# Substitutions in a nanobody directed at a BrnT family toxin

Target, a bacterial BrnT family toxin: MRFEWDENKAESNFLKHGIQFEEAVTVFADPYLMFTEDSSHSQGEEREWAIGEMEDGSIVVVVFTMRGERIRIISARKATKRECQEYESGI

Starting nanobody (VHH): QLQLVESGGGLVQAGGSLRLSCTASGSTGVMGWFRQGPGKEREFVAVINVIRGSTYYVDSVKGRFTISRDNAKNTLYLQMNSLKSEDTAVYYCAASLIGDLPLFSYWGKGTRVTVSS

Predicted starting complex, target first:
């Protein structure tokens, strides 16, 4: 399975959040990767996202969708304090 | 090489239930189910992080399918309830080694599920 994204979206995401998609996908190698099913996140419908640690140690939220056998990256940002606490509580 | 063996497929009437199993020959990090219906591309169904236990499902199966794992047996399950004709497909088990990319590098040969109306 491979990662893909729109290069214009990757560029705008980097300008807004300071995270490159090439770095963001490393969260999928995190053994403690958390897929969100938490009802506290249901307000934003169609929230398909993962919380994990990038190789640099940052905890990030990656919004993605499954495209057949590919993972399409939509956005990536640093996790909020509450999101970090939620991620750390399941370790 | 990690090997994955699915079982539990069969013929079932609409509204019925079926449980699929997938046994892994070694340790895994992320496991999931994919399916390929007649004339369609293979599509994602459900995933579980083996260590954390978090799960995610495609919208079309939410509330009907449950992915779970027996860590002692290295066995992944898919409980399928309220089956519809649209669920007819070959179901594939897929997995990654712990910490490995790309995801879902290892695949089973599939088990056929036919839902009759």
């Amino acid at each position: 399975m491979r990662f893909e994204w729109d290069e214009n979206k990757a560029e705008s995401n980097f300008l807004k959040h300071g995270i490159q998609f090439e770095e963001a996908v490393t969260v999928f190698a995190d053994p403690y990767l958390m897929f969100t099913e938490d009802s506290s996140h249901s307000q934003g419908e169609e929230r398909e996202w993962a919380i994990g640690e990038m190789e640099d140690g940052s905890i990030v939220v990656v919004v993605f969708t499954m495209r057949g056998e590919r993972i399409r990256i939509i956005s990536a940002r640093k996790a909020t304090k509450r999101e970090c606490q939620e991620y750390e509580s399941g370790i | 090489q990690l090997q994955l063996v699915e079982s539990g497929g069969g013929l079932v009437q609409a509204g019925g239930s079926l449980r699929l199993s997938c046994t892994a020959s070694g340790s895994t990090g992320v496991m999931g189910w994919f399916r390929q219906g007649p004339g369609k591309e293979r599509e994602f169904v459900a995933v579980i992080n083996v260590i954390r236990g978090s799960t995610y499902y495609v919208d079309s199966v939410k509330g009907r399918f449950t992915i779970s794992r027996d860590n002692a047996k290295n066995t992944l399950y898919l409980q399928m309830n309220s089956l519809k004709s649209e669920d007819t497909a070959v179901y594939y088990c897929a997995a990654s080694l712990i910490g490995d990319l790309p995801l879902f590098s290892y695949w089973g040969k599939g088990t056929r599920v036919t839902v009759s109306s």

The site centres on target residues Phe28 to Phe35, which run from a helix through a loop into a strand and offer both nonpolar side chains and backbone hydrogen-bond partners. Around them lie the target's Met1, Glu48, Met66, Glu69 and Tyr87. Numbering is sequential along each chain and follows no antibody scheme.

None of these binders has been made or assayed; all structures and binding effects are predictions. Each variant derives from, and is compared with, the current lead, initially the starting nanobody.

## The central loop and the target's two ends

Under R52G and F104T, the interface with the target is predicted to become weaker. In the lead, binder Arg52 hydrogen-bonds to the backbone of target Tyr32 and Tyr87, while binder Phe104 rests against target Met1. The variant cannot be placed reliably on the target, and the two effects cannot be separated.

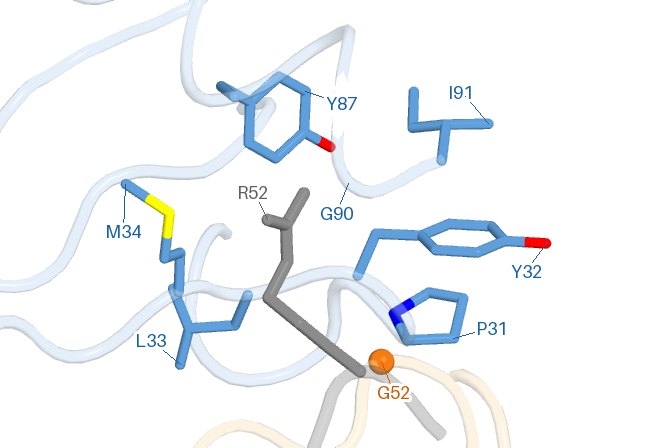
R52G near target Tyr32, Met34 and Tyr87, with the old side chain in gray, the new in orange and target residues in blue. Throughout, dashed lines are the polar contacts of just the one model drawn; the text counts only contacts that most of the models share.

With G29F and N49W, engagement with the target likely intensifies. Binder Phe29 reaches target Ala29 and Pro31, where glycine makes no lasting contact. Binder Asn49 bonds to the backbone of target Pro31 and Leu33; tryptophan bonds instead to that of Phe28 and Asp30 and covers the target's Phe28, Pro31, Leu33 and Phe35. Burial of this nonpolar patch plausibly helps, and both substitutions enter the current lead.

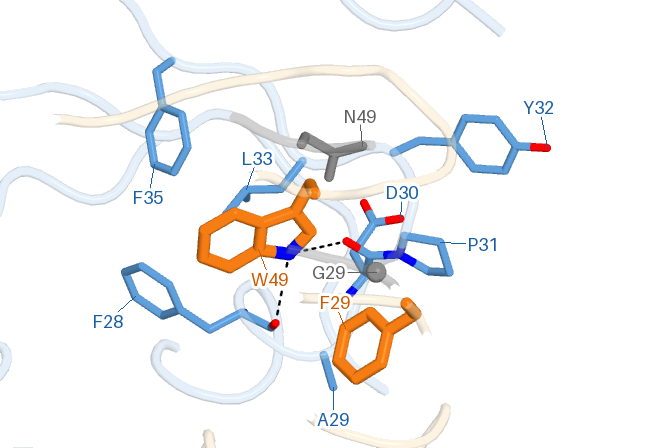
N49W and G29F beside target Phe28, Ala29, Pro31, Leu33 and Phe35.

With P102L, predicted binding goes down. Binder Pro102 only grazes target Met1 and Phe3, and leucine grazes Met1 alone. The neighbouring binder Leu101 loses target Phe3 and Phe28, suggesting that the rigid proline serves mainly to shape its loop.

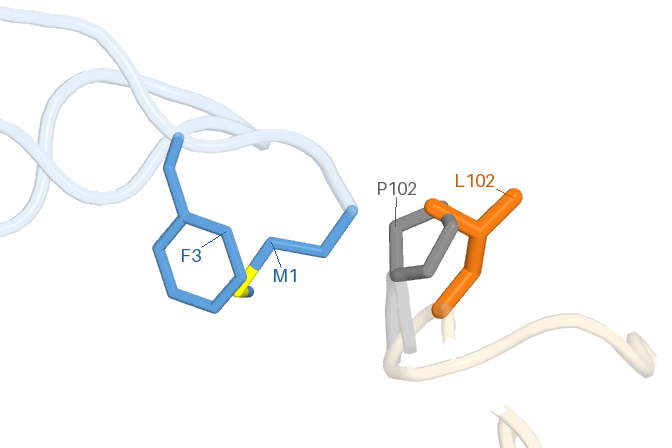
P102L near target Met1 and Phe3.

With S54P and P102A introduced, the computed affinity falls sharply. Proline at binder position 54 still touches target Phe35 but lacks serine's hydrogen bond to the target Leu33 backbone, and binder Ala102 makes no persistent contact. Proline's inability to donate a hydrogen bond may matter beside a strand, although either substitution could contribute.

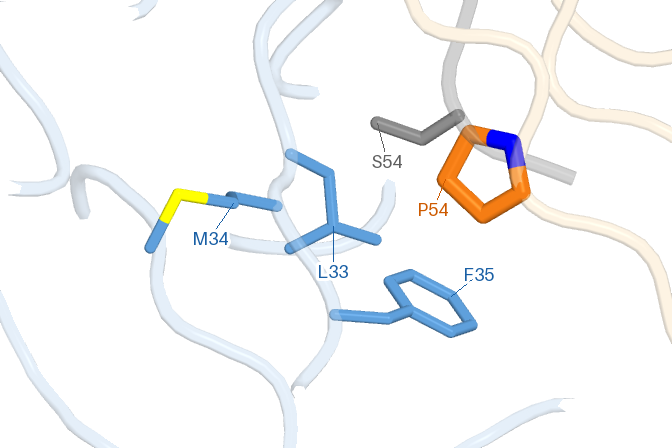
S54P beside target Leu33, Met34 and Phe35.

Compared with the current lead, the S54N variant is predicted to be a much weaker binder. Asparagine keeps contact with target Phe35 but loses the bond to target Leu33, and binder Trp49 loses its backbone hydrogen bonds too. Even a polar replacement may be too large here.

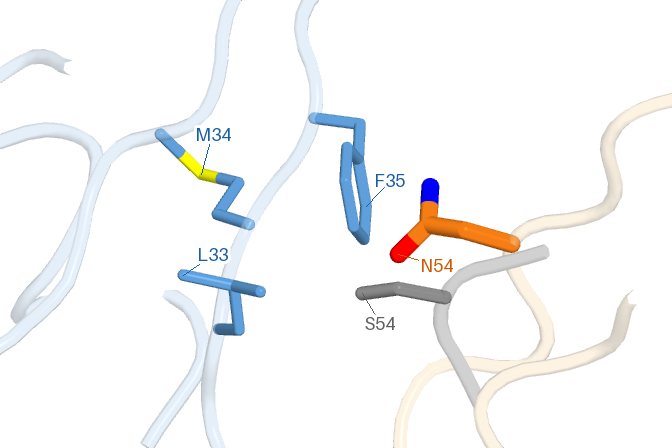
S54N beside target Leu33, Met34 and Phe35.

## The Phe28 helix and the target's N-terminus

Under V30A, the interface is expected to become stronger, and this variant becomes the current lead. Binder Val30 brushes target Phe28, whereas alanine has no steady partner. Binder Phe44, Ile51 and Arg52 also lose some packing, so the contacts do not explain the gain.

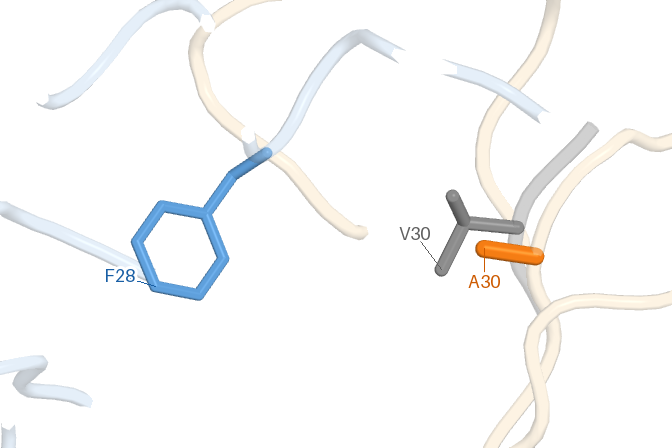
V30A near target Phe28.

With F29G and S96T, engagement likely remains steady, and the lead is kept. Removing the binder's ring gives up target Ala29 and Pro31, while binder position 96 has no consistent contact in either form. Binder Phe29 thus appears dispensable, although new packing by binder Ile51, Arg52 and Leu101, or an indirect effect of S96T, could compensate.

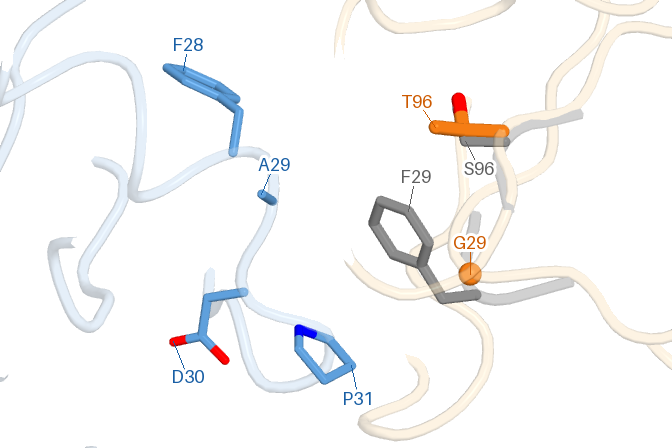
F29G and S96T, shown with target Phe28, Ala29, Asp30 and Pro31.

When P102L is made in the lead that now carries Ala30, predicted binding goes down steeply. Leucine lies against target Met1 more fully than proline does, but binder Leu103 loses its main-chain hydrogen bond to Met1 and its contact with target Phe28. Again, replacing the proline seems to unsettle a neighbour.

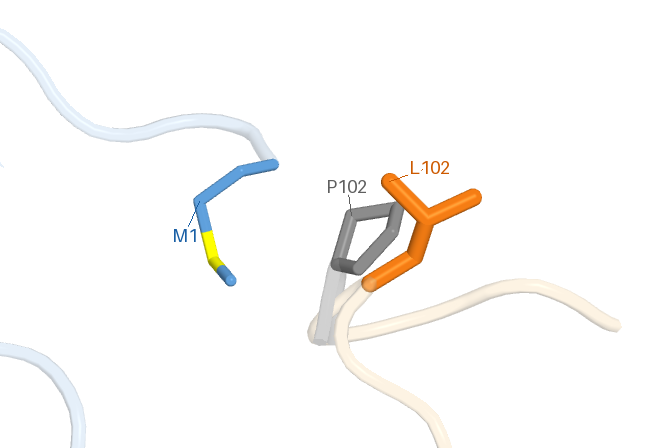
P102L beside target Met1.

With F104V introduced, the modelled affinity falls. Phenylalanine sits against target Met1, which the shorter valine scarcely reaches. Binder Leu103 gains packing with Met1 but loses its hydrogen bond there and its contact with target Phe28. The aromatic ring, a good partner for methionine, may also hold this binder segment in register.

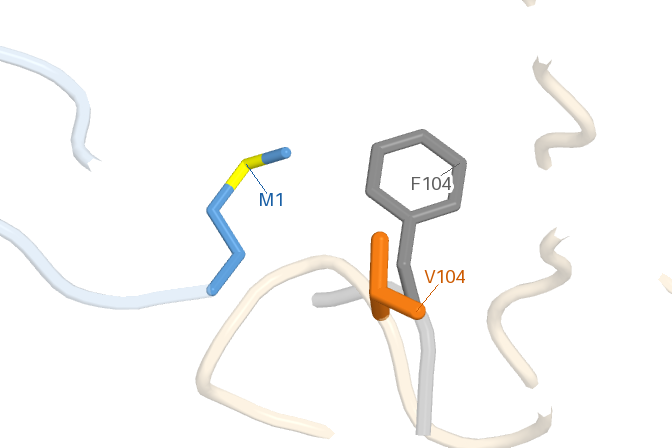
F104V beside target Met1.

## The target backbone from Asp30 to Phe35

The S54L variant is predicted to bind far more weakly than the current lead. In this lead, binder Ser54 hydrogen-bonds to the backbone of target Phe35. Leucine has no hydroxyl and probably crowds the strand, though no dependable model of the complex is available to show this.

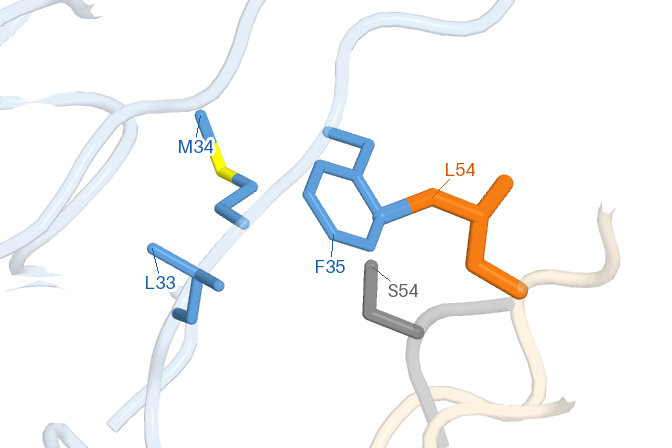
S54L with target Leu33, Met34 and Phe35.

Under F29G and W49N, the interface is expected to become much weaker. Binder Gly29 again gives up target Ala29 and Pro31. Binder Asn49 bonds to the target Pro31 backbone but replaces none of tryptophan's broad nonpolar contact. Since F29G is tolerated alongside S96T, losing Trp49 is the likelier cause.

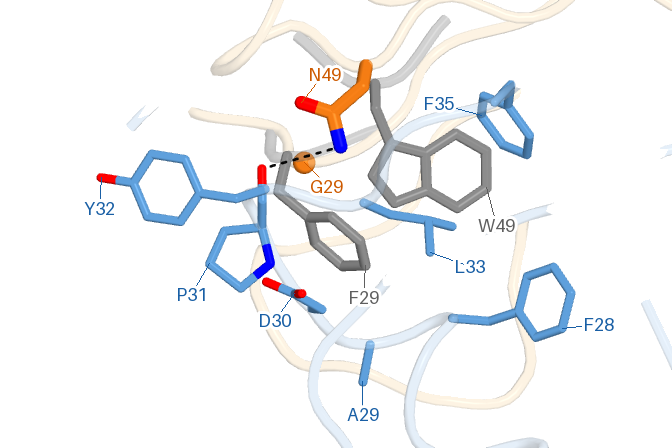
W49N and F29G beside target Phe28, Ala29, Pro31, Leu33 and Phe35.

The S54G variant's engagement with the target likely fades. Glycine loses the hydrogen bond to target Phe35 and only skims that residue. The penalty is smaller than with asparagine or leucine, consistent with a position that rewards serine's hydrogen bond and also penalizes bulk.

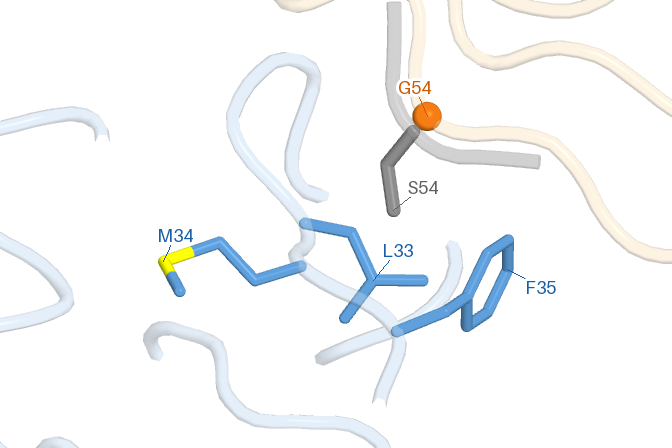
S54G beside target Leu33, Met34 and Phe35.

With R52W, computed binding goes down sharply. Binder Arg52 bridges the backbones of target Tyr32 and Tyr87 while lying along target Met34 and Gly90. A rigid indole probably cannot reproduce this reach and bonding, but the variant's placement is too uncertain to assign new contacts.

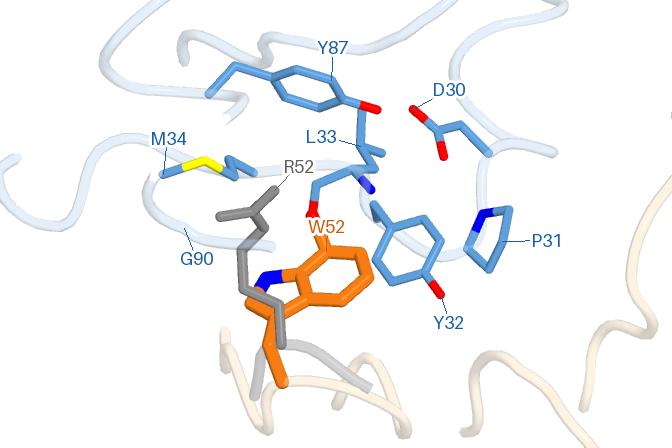
R52W with target Tyr32, Met34, Tyr87 and Gly90.

With W49M and P102G introduced, the predicted affinity falls. Binder Met49 retains target Pro31, Leu33 and Phe35 but loses Phe28 and the bond to the Asp30 backbone. Binder Leu103 also loses its bond to target Met1, perhaps because glycine loosens the loop. Methionine may partly stand in for tryptophan, although neither substitution is isolated.

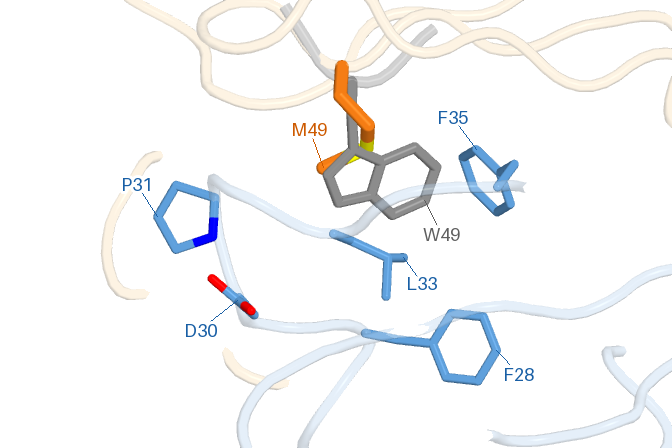
W49M beside target Phe28, Asp30, Pro31, Leu33 and Phe35.

## The target's sheet face and the periphery

Relative to the current lead, the variant with T55M and Y56W is predicted to be a much weaker binder. Binder position 55 stays in marginal contact with target Phe35, and binder Trp56 meets the same target residues as tyrosine: Phe35, Glu48, Phe64 and Met66. Added bulk may cause strain, but the contacts do not account for the loss.

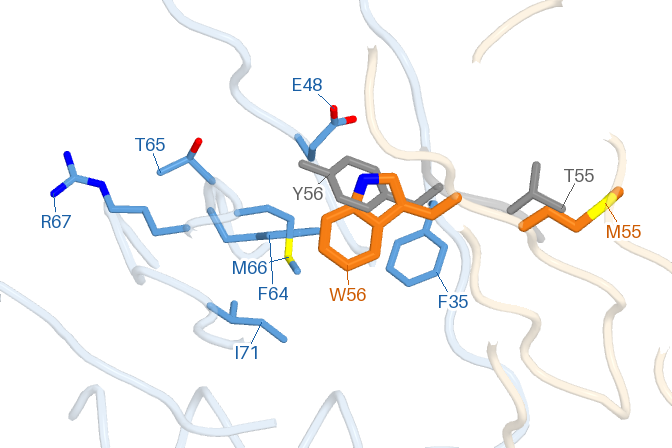
Y56W and T55M near target Phe35, Glu48, Phe64 and Met66.

Under Y56N, the modelled interface becomes weaker. Asparagine still meets target Phe35 and Glu48 but no longer reaches Phe64 or Met66. The tyrosine ring appears better suited to spanning this largely hydrophobic surface.

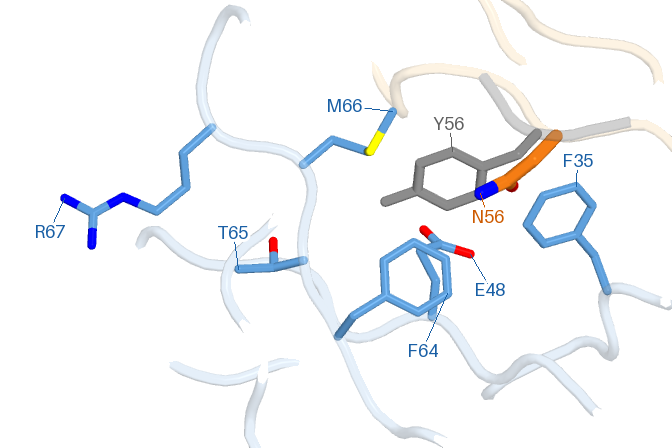
Y56N near target Phe35, Glu48, Phe64 and Met66.

The S105Y variant's engagement with the target likely intensifies, and it becomes the current lead. Neither serine nor tyrosine contacts the target persistently. Elsewhere, binder Val47 regains target Phe35 and binder Leu101 loses target Thr26. The benefit may be indirect; the contacts leave it unexplained.

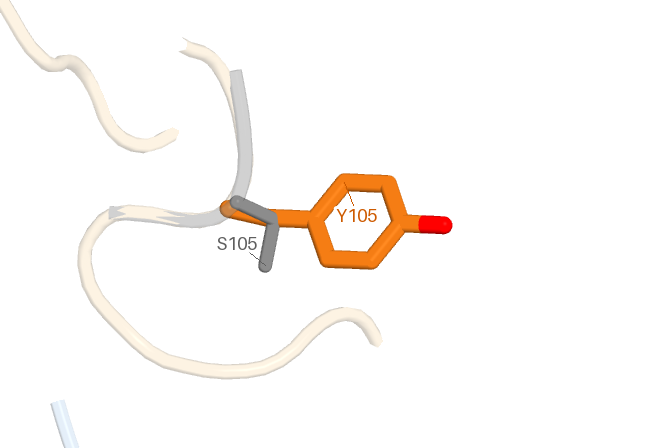
S105Y, with no target residue near enough to be drawn.

## The interface as a whole

The best design carries G29F, V30A, N49W and S105Y and is predicted to bind far better than the starting nanobody.

Final sequence: QLQLVESGGGLVQAGGSLRLSCTASGSTFAMGWFRQGPGKEREFVAVIWVIRGSTYYVDSVKGRFTISRDNAKNTLYLQMNSLKSEDTAVYYCAASLIGDLPLFYYWGKGTRVTVSS

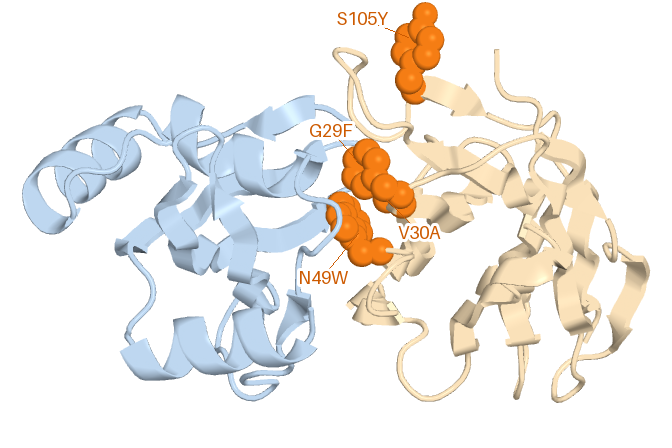
The final complex, with the target in pale blue, the binder in pale orange and side chains that differ from the start as orange spheres.

The predictions favor a binder that covers the target's nonpolar Phe28 to Phe35 surface while hydrogen-bonding to its backbone. On the binder, this means a broad aromatic tryptophan at 49, a long hydrogen-bond donor in Arg52, a small hydroxyl in Ser54, and Tyr56 across the sheet face. Binder Pro102 and Phe104 appear to position Leu103 for its main-chain bond to target Met1. At the rim, binder Arg42 pairs with target Glu69, and binder Lys62 with target Glu46 and Glu48, although no variant substitutes either residue.

Binder Ala30 and Tyr105 are favored without a clear structural reason, and Phe29 may be optional. The predictions argue against enlarging or removing the side chain at 54, placing tryptophan at 52, shrinking the aromatics at 49, 56 or 104, enlarging 55 and 56 together, and replacing the proline at 102.